Engineer: The surface our nanobody covers is a patch of strands and neighbouring loops on an AA1-like domain-containing protein from Pleosporales.

The target is: MRFSTALVSLAATLPLVSAVDFNSFNDPQCNGFQEHYHLNPNSKGNLADTRRSFLVNGAQAGCHLKFYTGLNQAPNDGSTLSFTTETDNECYWTSDNRQFRSFGFYCP

The starting nanobody, numbered sequentially rather than by an antibody scheme, is: EVQLVESGGGLVQAGESLRLSCAASGSNLIIRFMGWYRQPPGKQREGVAAITRGGNRLYAESVKGRFAISKANAKNTVYLQMNSLRPEDTAVYYCKVSDRRGEYWGQGTQVTVSS

Structure prediction before any mutation:
């Protein structure tokens, strides 16, 4: 695997580039488990319902995970929660207990 | 291809216990997530409990303290111990497993709790 096409560029992204997993929760601080998501690079989607916190696994250097308060990646009020996915097994939420409805996993 | 075999459902009375199992099989399994979901009659499917890649055990609020999730890594099997069952726990229970290839669902097993 590590060879030639392991040029580790985005072009070698297929199963070589790790997906990110996250779990979604109704309450802050990763309480009240609701649903698990497995995301390939550069994918997006809607949460099944509003969620307040996310536990993220499968860190992928150079990528960002974003959560939006509206459907279909609609953060028109500047309330997007965004972070790099370099730290594994981390819980993310906002201090104002914001509710999120969609997500995107963005890699260069 | 990954296959999931669920078992352990049935009909019980309120206050009793059940233990569900879900065994994953397939070549080159690298399990990233194992979890249980349920779909009550006439309602949407909801998360119940999960074990993350990082080893965290997660629970829905409605089952916390009554249900316990565990796994046997050598068998690629996840278990759900359901204690102090209530009529509102009645549902089809589904196992979900994520491995390096993607996500897979079991066929579901019925749990019915009579009062």
């Amino acid at each position: 695997m590590r060879f030639s096409t392991a040029l580790v560029s985005l072009a070698a992204t297929l199963p070589l580039v790790s997906a990110v997993d996250f779990n979604s929760f109704n309450d802050p601080q990763c309480n009240g488990f609701q649903e698990h998501y497995h995301l390939n690079p550069n994918s997006k989607g809607n949460l099944a319902d509003t969620r307040r916190s996310f536990l993220v696994n499968g860190a992928q250097a150079g990528c960002h995970l974003k959560f939006y308060t509206g459907l279909n990646q609609a953060p028109n009020d500047g309330s997007t929660l965004s972070f790099t996915t370099e730290t594994d097994n981390e819980c993310y939420w906002t201090s104002d207990n914001r509710q999120f409805r969609s997500f995107g996993f963005y890699c260069p | 291809e990954v296959q999931l075999v669920e078992s352990g459902g049935g009909l019980v009375q309120a206050g009793e216990s059940l233990r569900l199992s879900c065994a994953a099989s397939g070549s080159n399994l690298i399990i990233r997530f194992m979890g249980w979901y349920r779909q009550p009659p006439g309602k949407q499917r909801e998360g119940v409990a999960a074990i993350t890649r990082g080893g965290n055990r997660l629970y829905a609020e409605s089952v916390k303290g009554r249900f316990a999730i565990s796994k046997a890594n050598a068998k690629n099997t996840v278990y759900l111990q359901m204690n102090s069952l209530r009529p509102e726990d009645t549902a089809v229970y589904y196992c979900k497993v994520s491995d390096r290839r993607g996500e897979y669902w079991g066929q579901g097993t019925q749990v019915t709790v009579s009062s």

Analyst: The patch offers exposed backbone, acidic D21 and E35, histidines H36 and H38, and nonpolar F25, F33 and L55. All structures and binding effects here are computed from models, not measured.

Engineer: What does R101→F do in CDR3?

Analyst: Predicted binding stays about the same, so the start remains our reference. The arginine has no steady partner, and phenylalanine only grazes target H38.

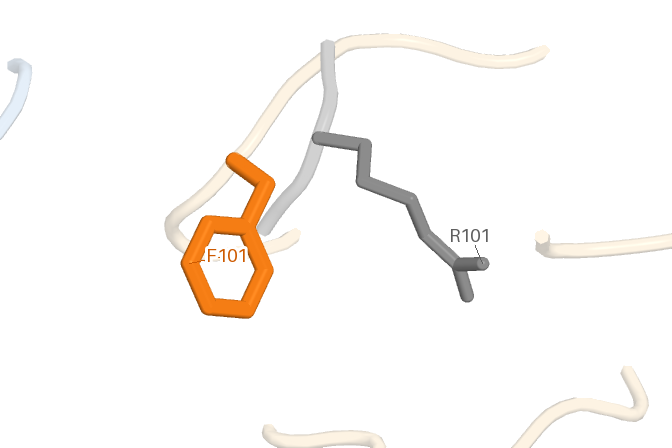
R101→F with no target residue near enough to draw; close-ups show old side chains in gray, new ones in orange and target residues in blue. The close-ups each come from a single predicted structure, whose polar contacts are dashed; the text counts only contacts that most of the models share.

Engineer: And D99→N, in the same loop?

Analyst: It is predicted to boost binding and becomes the reference. The aspartate only brushes target H38, whereas the asparagine hydrogen-bonds to it through its backbone. Removing the charge may let the loop settle differently, though binder E103 loses its bond to the H38 backbone and Y37 leaves target F33.

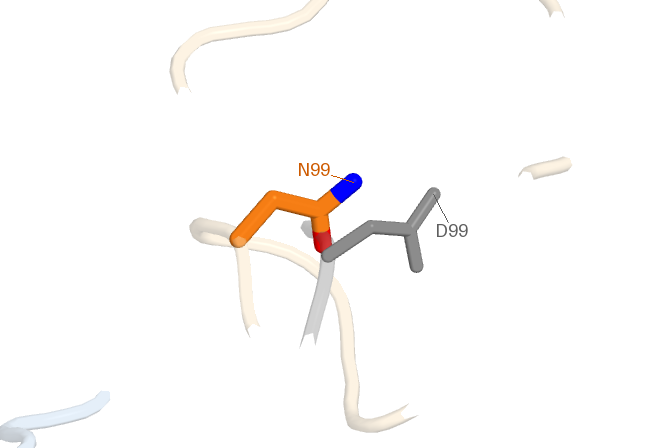
D99→N, with no target residue near enough to draw.

Engineer: What about R53→S/N56→R in CDR2?

Analyst: The pair is predicted to boost binding and is carried forward. R53 has no stable contact, but the small serine hydrogen-bonds to target N57, as the backbone of binder R32 now does. R56 rests against target L55, like the asparagine before it. Binder Y37 and K96 lose their polar links to E35. Neither mutation can be credited alone.

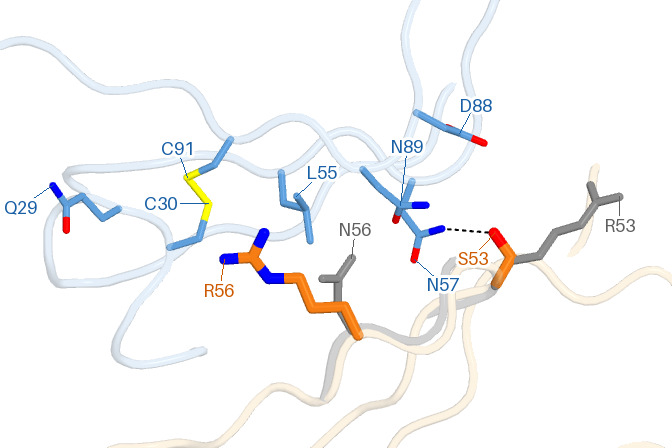
R53→S/N56→R, with target residues including L55, N57, D88 and N89.

Engineer: How does F33→V/R56→Y fare, spanning CDR1 and CDR2?

Analyst: It is predicted to diminish binding sharply. In the reference, binder F33 lies against target N23, F33 and H36, and R56 against L55. The variant has no reliable docked arrangement, so losing the ring is only a possible cause.

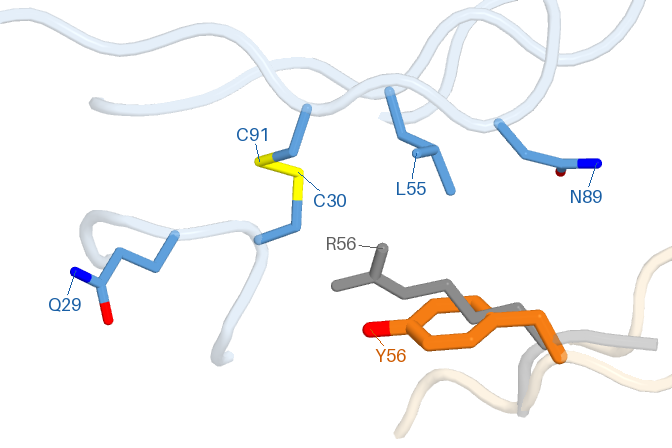
R56→Y from F33→V/R56→Y, laid onto the reference pose, with target residues including C30, L55 and N89.

Engineer: And G102→F in CDR3?

Analyst: That, too, is predicted to diminish binding greatly. Both residues merely skim target H38. The backbones of binder R100 and R101 gain bonds to A19 and H38, while S98 loses its bond to H38. Perhaps the loop needs glycine's flexibility.

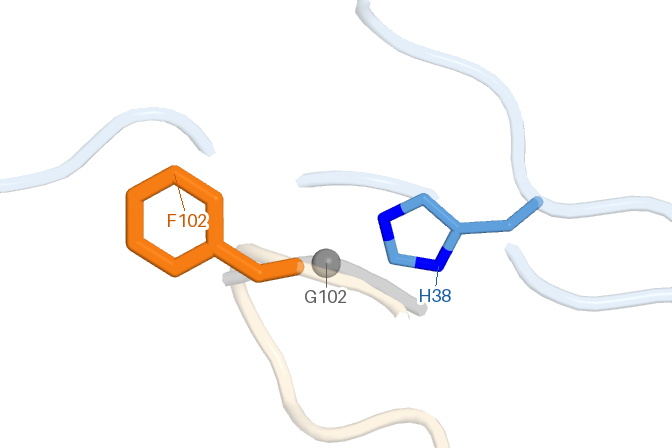
G102→F beside target H38.

Engineer: What happens with S98→R, also in CDR3?

Analyst: Predicted binding falls steeply. The serine hydrogen-bonds to target D21 and H38, and the arginine variant cannot be placed with confidence. An acid nearby might seem inviting, but this spot probably fits only a short side chain.

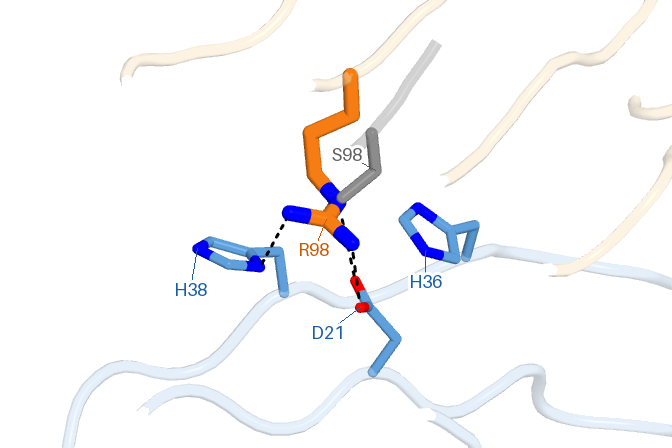
S98→R with target D21, H36 and H38.

Engineer: What of A50→Y, at the base of CDR2?

Analyst: It is predicted to diminish binding severely. Alanine sits against target F33, and with tyrosine no dependable pose emerges. The likely reason is too little room for another ring.

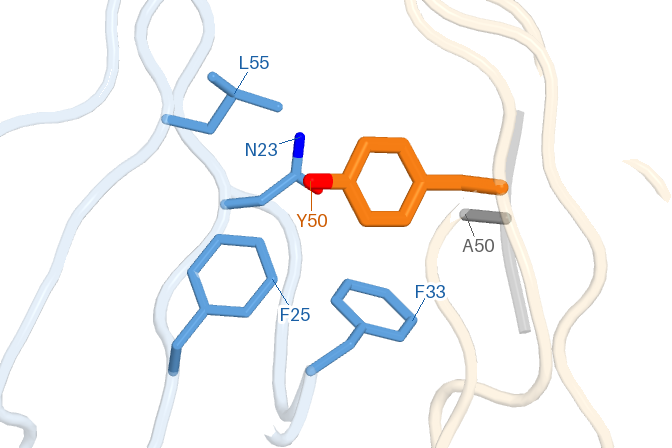
A50→Y with target N23, F25, F33 and L55.

Engineer: Does R101→K change anything?

Analyst: It leaves predicted binding essentially level, and the reference stands. Lysine keeps the charge and, like arginine, hardly reaches target H38. Binder R32 loses its backbone bond to N57 without evident cost.

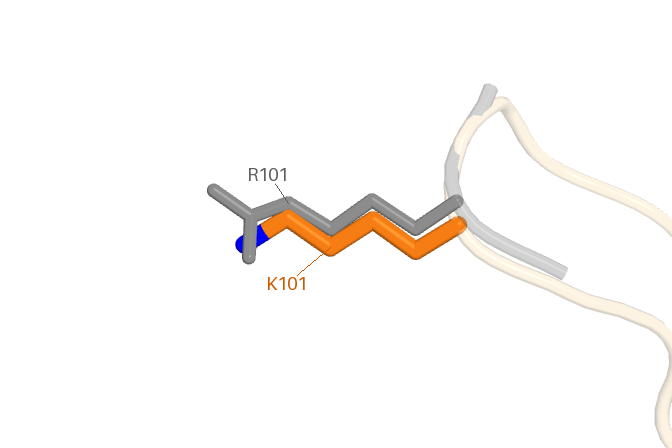
R101→K, with no target residue near enough to draw.

Engineer: And T52→I/R101→F, in CDR2 and CDR3?

Analyst: This variant is predicted to boost binding and becomes the reference. Threonine touches target N57 and hydrogen-bonds to N89; isoleucine trades that bond for nonpolar contact with L55. Binder S53 adds a backbone bond to N57 and Y37 regains E35, though a few other contacts lapse. F101 stays peripheral and was neutral alone in the starting design, so isoleucine is the likelier contributor.

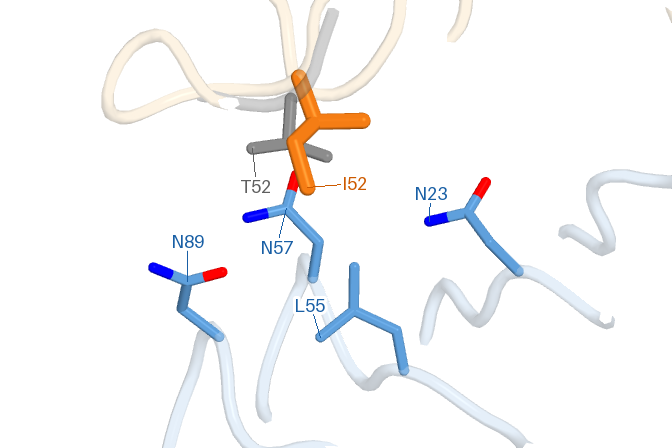
T52→I from T52→I/R101→F, with target N23, L55, N57 and N89.

Engineer: How about S53→T/G102→V in those same loops?

Analyst: Together they are predicted to diminish binding. Threonine loses serine's hydrogen bonds to target N57, perhaps because its extra methyl gets in the way. Valine only grazes H38, and the neighbouring CDR3 backbone gains bonds much as it does with F102, while binder E103 loses its bond to H36. Either mutation could be responsible.

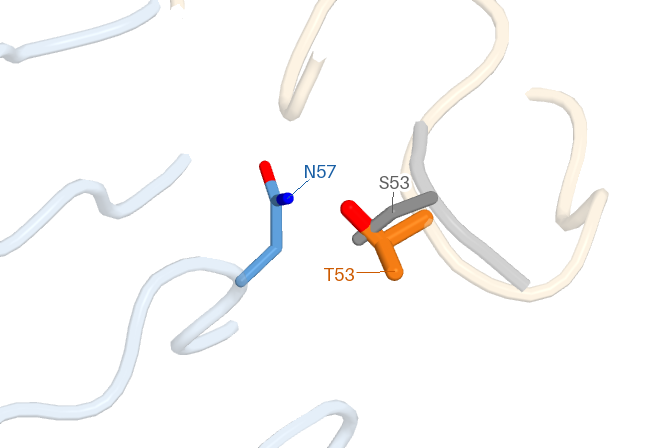
S53→T from S53→T/G102→V, beside target N57.

Engineer: What does R56→V do by itself?

Analyst: It is predicted to diminish binding. In this reference, arginine lies along target L55 and hydrogen-bonds to N89. Valine, short and nonpolar, does neither, and a new bond from the binder's S53 backbone to N89 apparently fails to compensate.

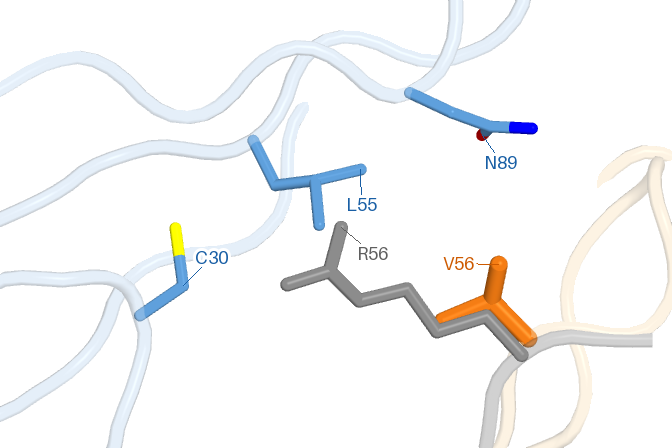
R56→V with target C30, L55 and N89.

Engineer: And I52→V in CDR2?

Analyst: The smaller residue is predicted to boost binding, giving a new reference. Valine keeps the contact with target N57 but lets go of L55. Binder S53 now hydrogen-bonds to D88, and its backbone bond moves from N57 to N89. Trimming a carbon may help the loop seat itself, even though E103 loses its bond to H36.

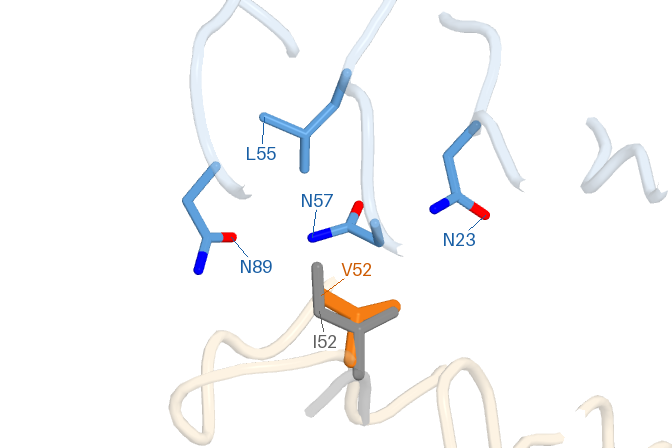
I52→V with target N23, L55, N57 and N89.

Engineer: What about F33→I/K96→A, in CDR1 and CDR3?

Analyst: A large drop in binding is predicted. Binder F33 touches target F33 and H36, while K96 lies against H36 and hydrogen-bonds to its ring and backbone. Neither replacement offers the same chemistry, but the variant's placement is too uncertain to separate their effects.

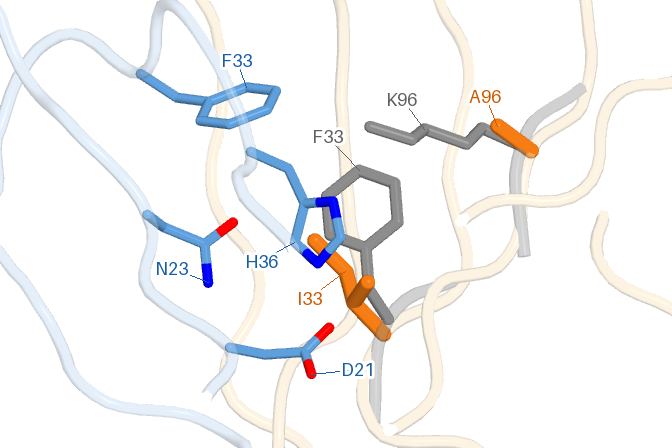
F33→I/K96→A laid onto the reference pose, with target D21, N23, F33 and H36.

Engineer: And F33→R alone?

Analyst: It is predicted to diminish binding drastically, again with no trustworthy pose. This isolates the position: a flexible, charged side chain seems a poor substitute for a ring meeting target F33 and H36.

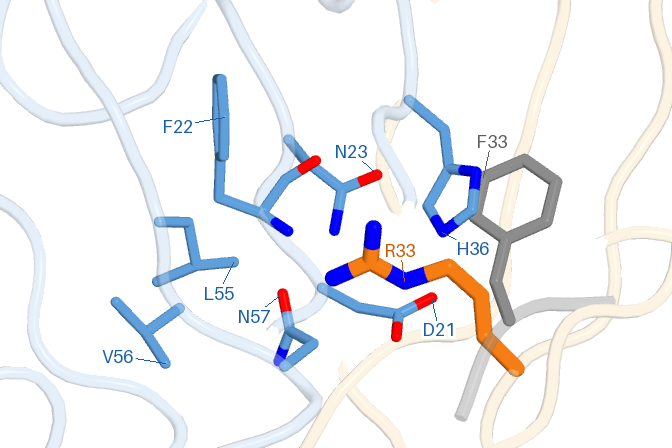
F33→R laid onto the reference pose, with target residues including D21, N23, H36 and L55.

Engineer: How does R32→W/L58→F do, in CDR1 and CDR2?

Analyst: The pair is predicted to diminish binding. Tryptophan spreads over target A19, V20, D21, N57 and G58, but forfeits arginine's salt bridge to D21 and bond to the A19 backbone. F58 keeps leucine's contacts with target F25 and F33, exchanging N23 for L55, and binder S53 loses D88. Broader contact may not repay the lost polar bonds, though neither mutation is isolated.

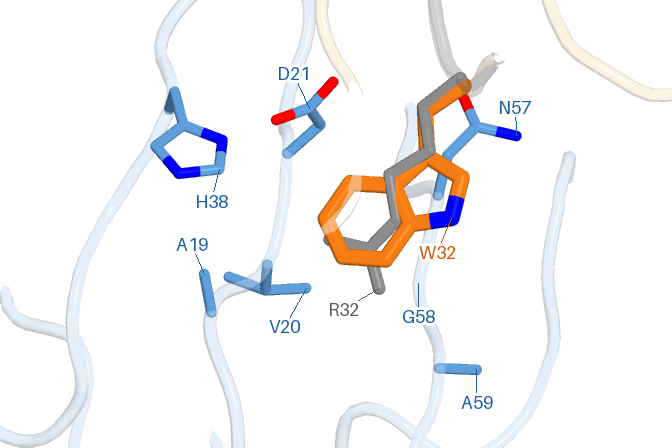
R32→W from R32→W/L58→F, with target residues including A19, V20, D21, N57 and G58.

Engineer: And R32→L/V52→S, in the same loops?

Analyst: Those are predicted to diminish binding heavily. Leucine scarcely meets target D21 and cannot form the salt bridge, while serine replaces valine's snug contact with N57 with glancing ones. Binder S53 loses D88 and N89, and S98 loses D21. Both sites loosen, so the cause may be shared.

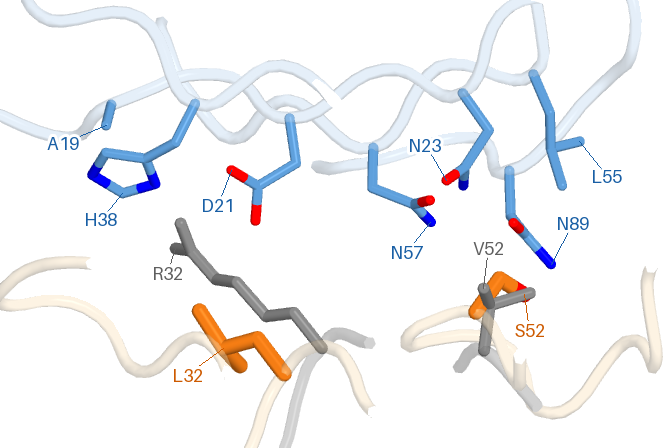
R32→L/V52→S with target residues including A19, D21, L55, N57 and N89.

Engineer: Which design comes out best overall?

Analyst: The one carrying T52→V/R53→S/N56→R/D99→N/R101→F, which has a confidently modelled interface and is predicted to bind far better than the start.

Its sequence is: EVQLVESGGGLVQAGESLRLSCAASGSNLIIRFMGWYRQPPGKQREGVAAIVSGGRRLYAESVKGRFAISKANAKNTVYLQMNSLRPEDTAVYYCKVSNRFGEYWGQGTQVTVSS

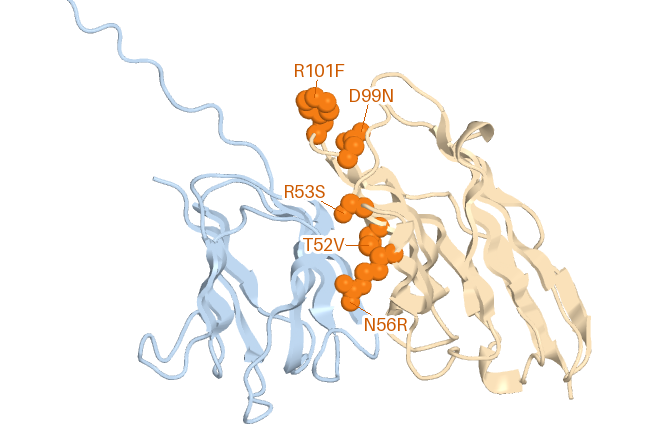
The final complex, with the target pale blue, the binder pale orange and side chains that differ from the start as orange spheres.

Engineer: So what does this target want from a binder?

Analyst: The predictions favor an aromatic ring at binder position 33, against target F33 and H36, and a short hydrogen-bonding residue at 98, by D21 and H38. They also support keeping R32 for D21 and K96 for H36, though those were only changed in pairs. In CDR2 they favor a small residue at 50, compact nonpolar valine at 52, probably serine at 53 for N57 and D88, and arginine's reach at 56 for L55. Binder G47 and Y59 pair backbone to backbone with target Q34 and F33 throughout the start and final models, but are untested.

In CDR3, neutral asparagine is preferred to aspartate at 99, and 101 is tolerant. The changes to avoid are bulk at 50, 98 or 102, losing the ring at 33, and probably giving up the charge at 32.